The target, a bacterial mRNA interferase: MSSSAAREIRRGDIYWLDSDETGGAIPGIPHPHVVVQDDVFNRSRIASVVVCALSSNLKRIKEPGNVLLEVGEGGLEKPSIVLVSQISAVDKARLGPYIGALSAERVEQILSGLRFQQASFFKR

The starting binder, a 123-residue nanobody: EVQLVESGGGVVQPGRSLRLSCAASGFTISDYYMHWVRQAPGKGLEWIGNIGKADKTNYNPSLKSLVTISRDDSTNTLYLQMNSLRAEDTAIYYCARFGGIYTDDVLKALGSWGKGTLVTVSS

The site combined a strand surface around the target's Trp16 and Pro32 with loops carrying Asp18, Ile26 to Pro30, and Ser56, plus a stretch from Ala93 to Pro97. At the start, the binder's Tyr33 in CDR1 hydrogen-bonded to target Asp18, while its CDR2 reached Asp20 and Pro27. In CDR3, Phe98 and Tyr102 both lay against the target's Trp16.

Every structure and effect reported here came from a computed prediction of the interface, not from measurement. Residues are numbered sequentially along each chain, without an antibody numbering scheme.

## Candidate 1: Y33F

Judged against the starting design, Y33F conferred improved predicted binding. Removing the hydroxyl cost the hydrogen bond to target Asp18, but the binder shifted and the ring settled among the target's Trp16, Leu17, Asp18, Pro30, Gly96 and Pro97. That largely nonpolar patch probably suited phenylalanine, and Asp18 found a salt bridge with the binder's Lys56. This became the running best.

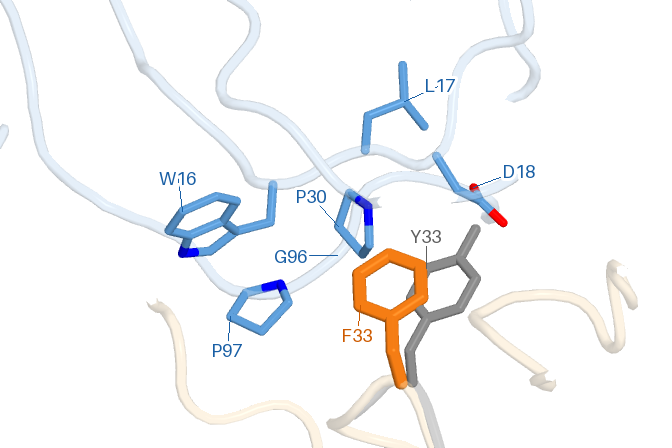
Y33F near target Trp16, Asp18 and Pro30, with the old binder laid onto the new pose, the old side chain gray, the new one orange and target residues blue. These views use one predicted model apiece and draw its polar contacts as dashes; the description keeps to bonds found in a majority of the models.

## Candidate 2: D31E/A54S/I101T

After D31E/A54S/I101T, the binder was predicted to bind more loosely. Its position 54 traded packing on target Ala93 for a hydrogen bond to that residue's backbone, while positions 31 and 101 stayed at the fringe. These contacts did not explain the decline, and the swaps were dropped.

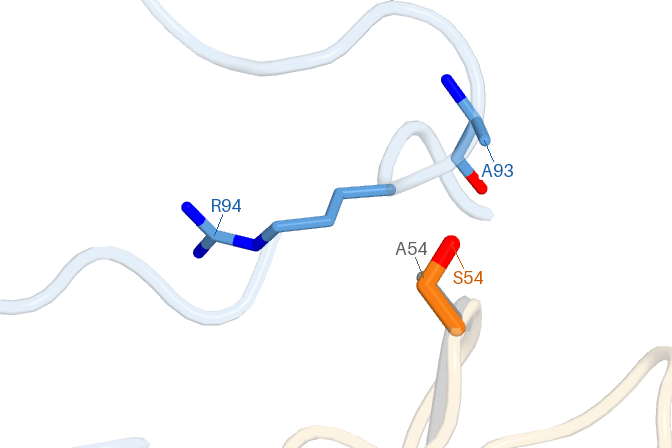
A54S beside the target's Ala93 and Arg94.

## Candidate 3: K53G/D55G/K56Y

Relative to the running best, K53G/D55G/K56Y greatly weakened the modelled association, leaving no reliable pose. Both binder lysines had rested on target Arg94, and Lys56 had paired with target Asp18. Losing that charge pair may have hurt, as may loosening CDR2 with two glycines.

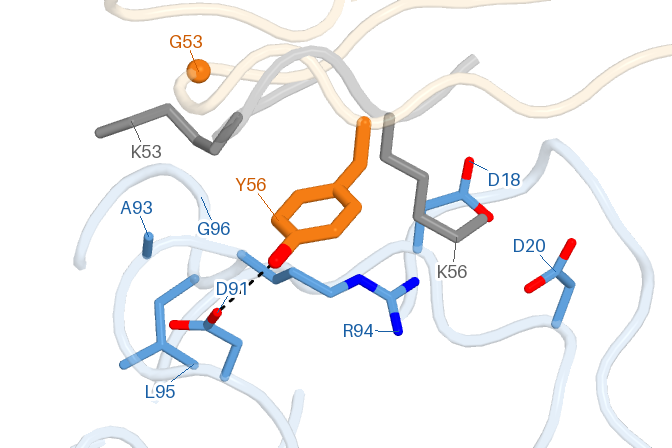
K56Y and K53G near the target's Asp18, Asp20 and Arg94.

## Candidate 4: D31K/A54V

Given D31K/A54V, the variant was expected to fall short of the running best in binding. The binder's Val54 reached target Arg94 as well as Ala93, but its Lys31 found no lasting partner. Elsewhere, binder Phe33 and Pro61 lost touch with target Pro97 and Pro27, respectively, which may have outweighed the added packing.

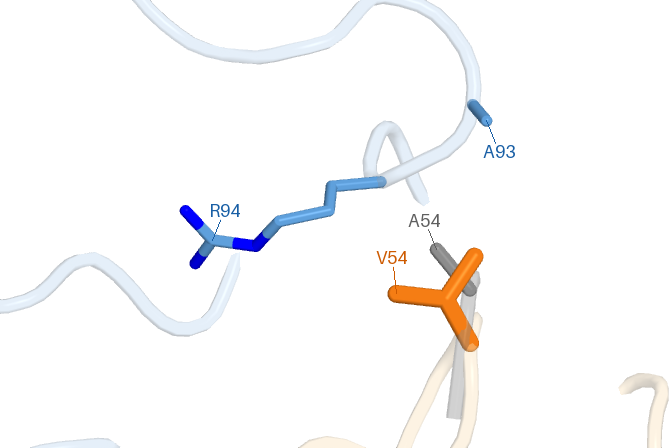
A54V with the target's Ala93 and Arg94.

## Candidate 5: K56W/Y102S

Judged against the running best, K56W/Y102S sharply diminished predicted binding, and the binder could not be placed with confidence. Its Tyr102 had nestled among the target's Trp16, Pro32, Ser55, Ser56, Lys78 and Ser80, a pocket that serine is probably too small to fill. The salt bridge to target Asp18 was removed too, so neither swap could be blamed alone.

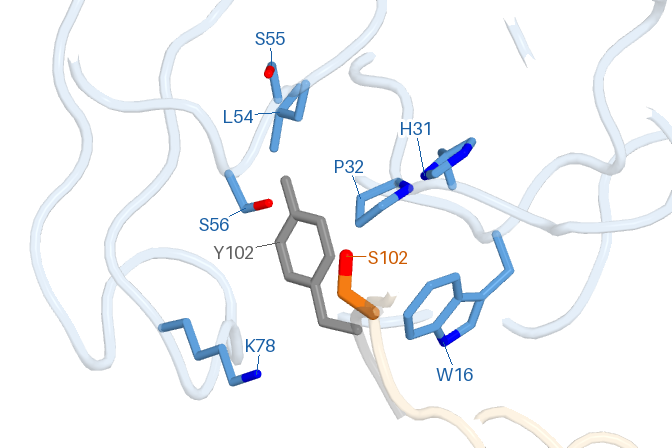
Y102S among the target's Trp16, Pro32 and Ser56.

## Candidate 6: K56Q/Y102N/T103F

After K56Q/Y102N/T103F, the binder was expected to bind far more loosely, and no convincing pose emerged. Once again it gave up both the charge at 56 and the ring at 102. It also gained bulk at 103, where threonine had only grazed the target's Ile29 and His31.

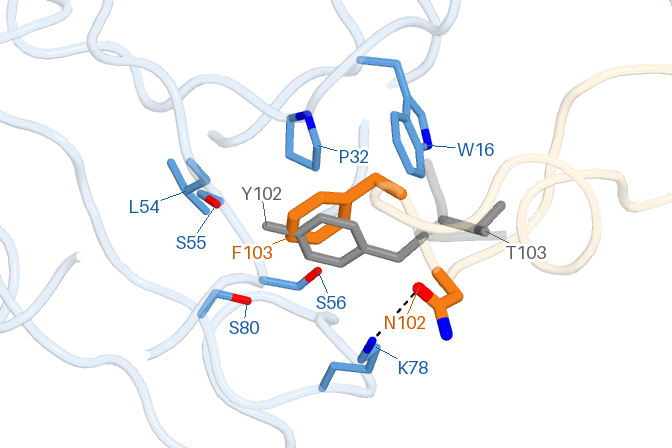
Y102N and T103F near the target's Trp16, Pro32 and Ser80.

## Candidate 7: K53N/Y102W

Relative to the running best, K53N/Y102W strengthened the predicted association. The binder's Trp102 lost tyrosine's side-chain hydrogen bonds but added packing on target His31 and Leu54, suggesting a better-filled pocket. Its Asn53 reached target Leu95 and kept touching Arg94, now without setting a positive charge beside it. Both swaps were carried forward.

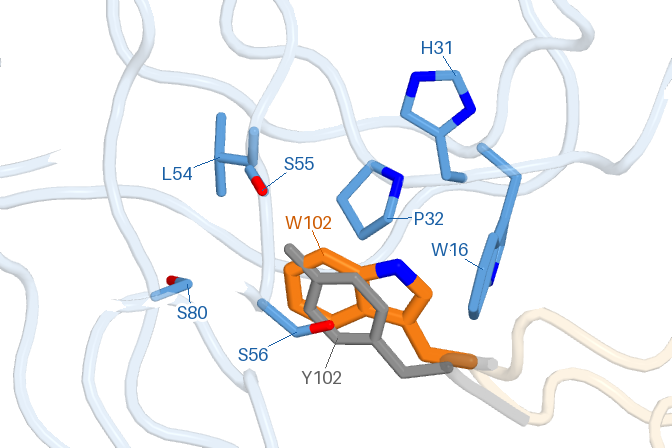
Y102W among the target's Trp16, His31, Pro32 and Leu54.

## Candidate 8: N53R/N58A/W102Y

Given N53R/N58A/W102Y, binding was expected to fall far short of the running best. The binder's Ala58 could not keep asparagine's hydrogen bond to target Asp18, and its Tyr102 no longer reached target His31 or Leu54. Binder Arg53 bonded to the target's Leu95 backbone but returned a positive charge to the neighborhood of Arg94, another possible cost.

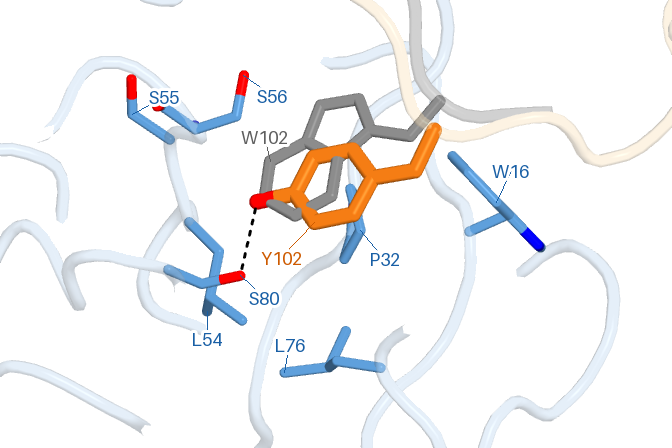
W102Y with the target's Trp16, Leu54 and Ser80.

## Candidate 9: K56Y/I101V/W102Y

Judged against the running best, K56Y/I101V/W102Y conferred much poorer predicted binding. The binder's Tyr56 still leaned on target Arg94 but could not form the salt bridge to Asp18. Its Tyr102 hydrogen-bonded to target Ser80 while losing much of the pocket, including Trp16. Binder position 101 remained marginal.

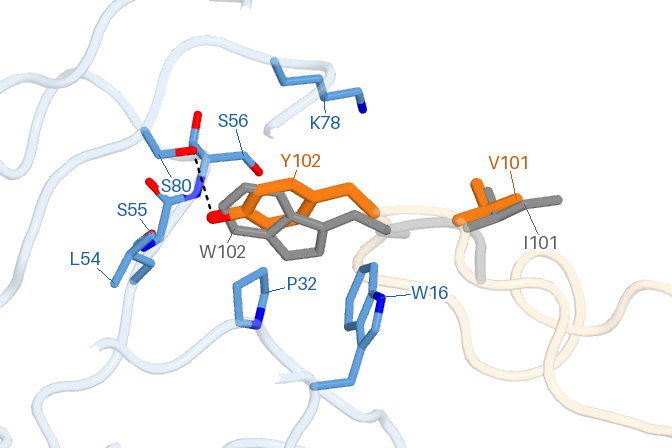
W102Y and I101V near the target's Trp16, Pro32 and Ser80.

## Candidate 10: F33H/N53Y/D105N

After F33H/N53Y/D105N, the binder was predicted to hold much more loosely, with no dependable pose. Its His33 put a polar ring where phenylalanine had met target Trp16, Leu17 and Pro30, and its Tyr53 may have crowded target Arg94 and Leu95. Binder Asp105 had made no consistent contact.

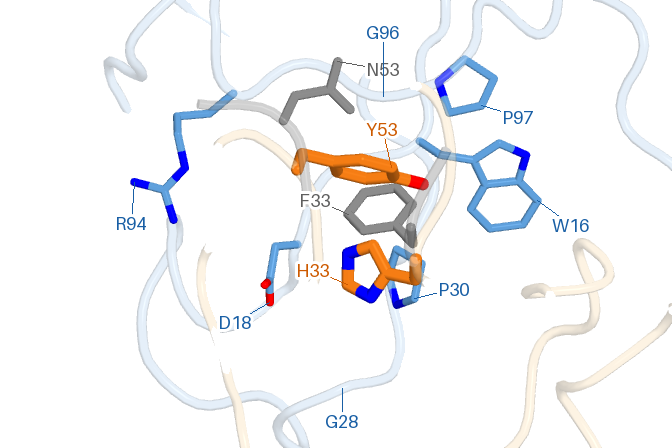
N53Y and F33H near the target's Trp16, Pro30 and Arg94.

## Candidate 11: W102L/D104W

Relative to the running best, W102L/D104W severely weakened the computed association and left the pose uncertain. Leucine is nonpolar but lacks the broad, flat face that binder Trp102 had offered the pocket. The new tryptophan at 104, where aspartate had just brushed target Ile26 and Ile29, may have added trouble of its own.

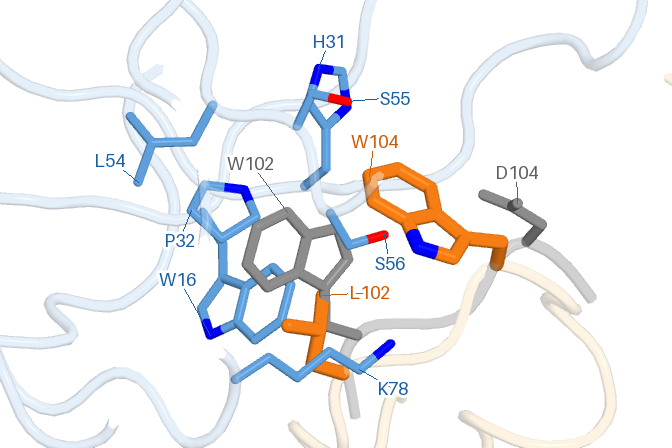
W102L and D104W laid onto the earlier design's pose, near target Trp16, His31 and Pro32.

## Candidate 12: T103M/D104F

Given T103M/D104F, the variant was expected to bind far less well than the running best, and it had no trustworthy placement. The original residues had only skimmed the target loop around Ile29, so lost contacts did not explain this. Larger nonpolar side chains may have altered the shape of CDR3.

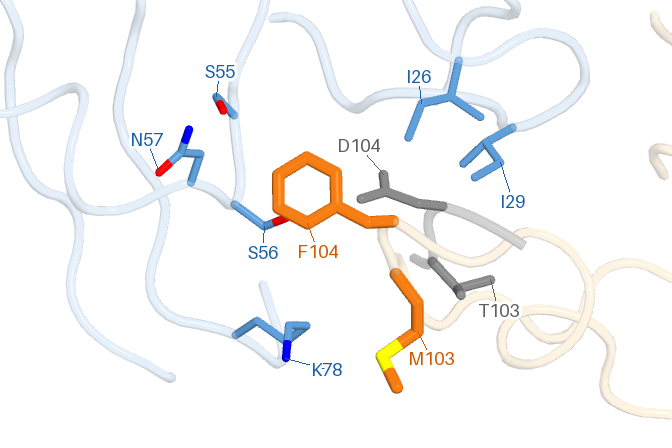
D104F and T103M near the target's Ile26, Ile29 and Ser56.

## Candidate 13: A54Q/T57K/V106Y

Judged against the running best, A54Q/T57K/V106Y greatly diminished modelled binding. The binder's Tyr106 spread beyond target Ile29 to Ile26 and Pro27, its Gln54 lost target Arg94, and position 57 stayed unengaged. The pose also moved, pulling binder Phe33 off target Trp16 and Leu17. Gains at the edge apparently came at the expense of the center.

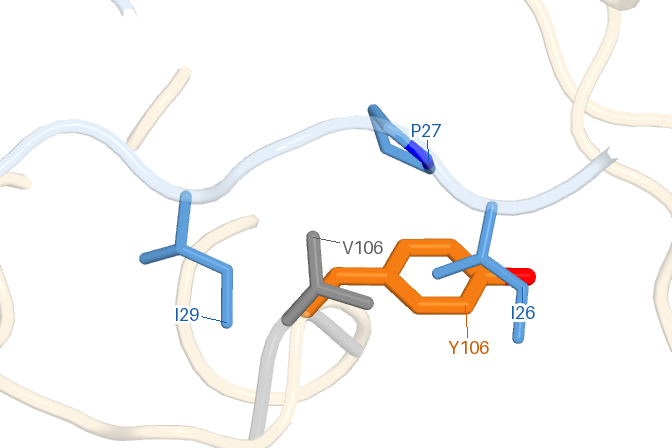
V106Y beside the target's Ile26, Pro27 and Ile29.

## Candidate 14: N53I/T103M

After N53I/T103M, predicted binding was far looser. The binder's Ile53 retained target Arg94 and Leu95 and added Gly96, while its Met103, like threonine, hardly met target Ile29. The contacts offered no clear reason for so large a loss.

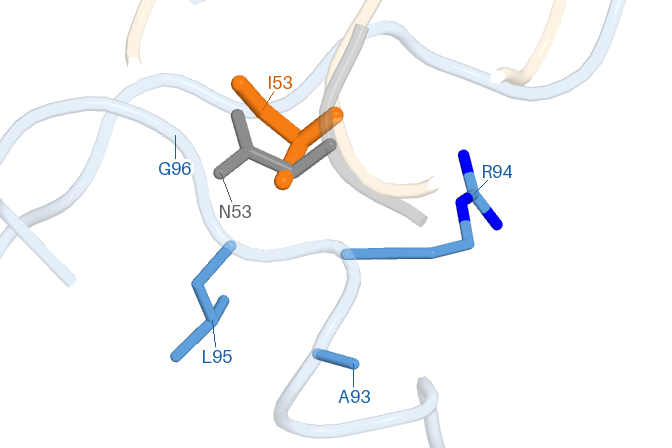
N53I beside the target's Arg94, Leu95 and Gly96.

## Candidate 15: D31Y/K56Y/W102N

Relative to the running best, D31Y/K56Y/W102N weakened the predicted association. The binder's Tyr31 stayed peripheral, and its Tyr56 gave up the salt bridge to target Asp18. Its Asn102 covered less of the pocket but still touched target Trp16 and Pro32 and hydrogen-bonded to His31 and Ser56. Those bonds may have softened the loss, which was smaller than in candidate 9.

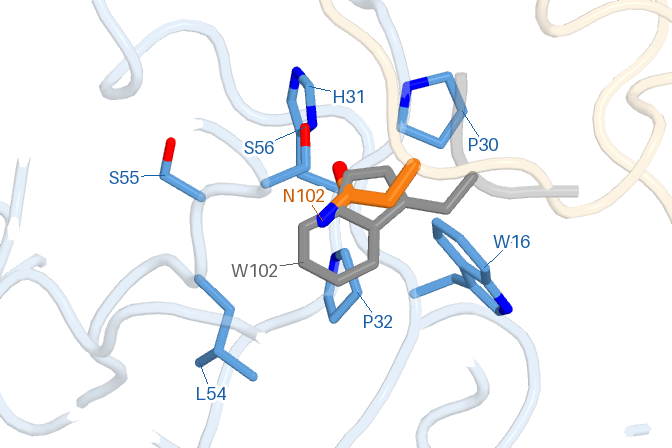
W102N among the target's Trp16, His31 and Pro32.

## Candidate 16: W102Y

Given W102Y alone, the variant was expected to fall short of the running best in binding. Tyrosine regained hydrogen bonds to the target's Ser80 and Ser56 backbone but lost packing on His31, Leu54 and Ser55. This isolated a preference for tryptophan, suggesting that its wider coverage was worth more than tyrosine's hydroxyl.

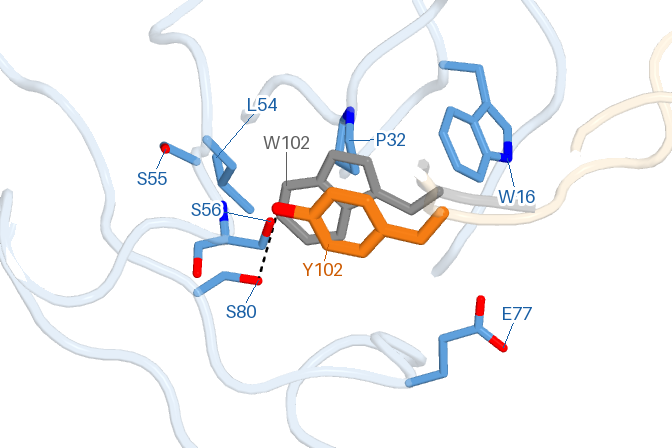
W102Y near the target's Leu54, Ser56 and Ser80.

## Candidate 17: A54G/K56N/G100K

Judged against the running best, A54G/K56N/G100K conferred improved predicted binding. The binder's Gly54 made a backbone-to-backbone hydrogen bond with target Ala93. Its Asn56 held target Asp18 by a hydrogen bond instead of a salt bridge, removing a like charge near Arg94. Its Lys100 lay against target Trp16 and Pro97, where glycine had offered very little. Any of these could have helped, and all three were kept.

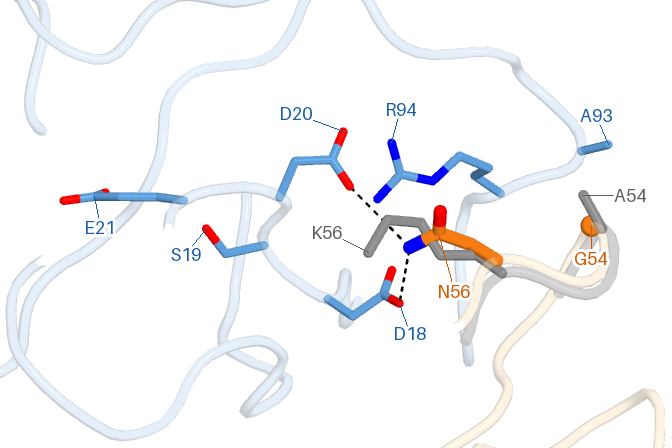
K56N and A54G near the target's Asp18, Ala93 and Arg94.

## Candidate 18: F98L

After F98L, the binder was predicted to bind far more loosely and lacked a credible pose. Its Phe98 had rested on the target's Trp16 and Pro30. Aromatic rings pack well against both tryptophan and proline, and leucine apparently could not stand in, so phenylalanine stayed.

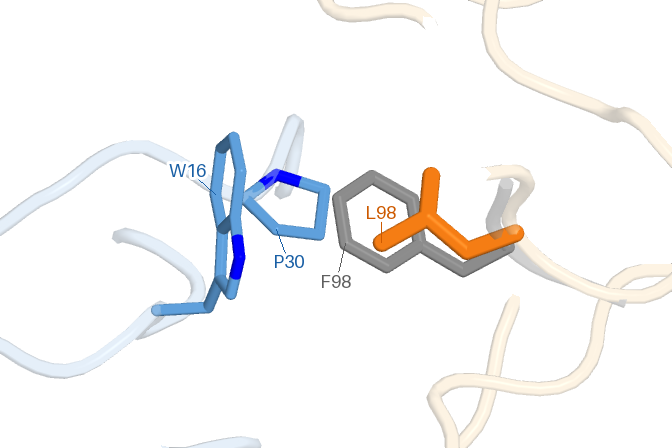
F98L laid onto the earlier design's pose, beside target Trp16 and Pro30.

## What the predictions favor

The best design overall was candidate 17: EVQLVESGGGVVQPGRSLRLSCAASGFTISDYFMHWVRQAPGKGLEWIGNIGNGDNTNYNPSLKSLVTISRDDSTNTLYLQMNSLRAEDTAIYYCARFGKIWTDDVLKALGSWGKGTLVTVSS

It carried Y33F/K53N/A54G/K56N/G100K/Y102W and was predicted to bind far better than the start, with moderate confidence in the modelled interface.

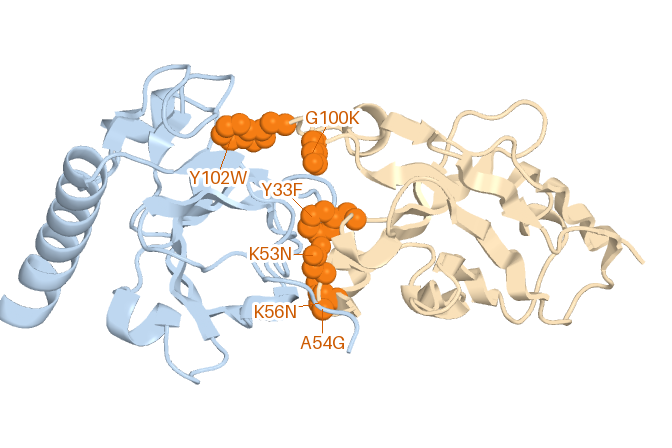
The final complex, with the target pale blue, the binder pale orange and side chains that differ from the start as orange spheres.

The predictions favor three binder aromatics around the target's Trp16, each supported by a single swap. Phenylalanine is preferred over tyrosine at 33 and over leucine at 98. At 102, tryptophan is preferred over tyrosine for the pocket lined by target Pro32, Leu54, Ser56 and Ser80.

In CDR2, they favor small, neutral residues that can hydrogen-bond: Asn56 and Asn58 facing target Asp18, and Asn53 and Gly54 meeting the target backbone on either side of Arg94. In CDR3, Lys100 adds packing on target Trp16 and Pro97, and Val106 covers target Ile26 and Ile29. These choices are less certain, because they were only varied in combination.

The predictions argue against shrinking the rings at binder positions 98 and 102, or stripping target Asp18 of polar partners without replacing them. Combinations that added bulk at binder positions 54, 103, 104 or 106 also fared worse, even when they made new contacts.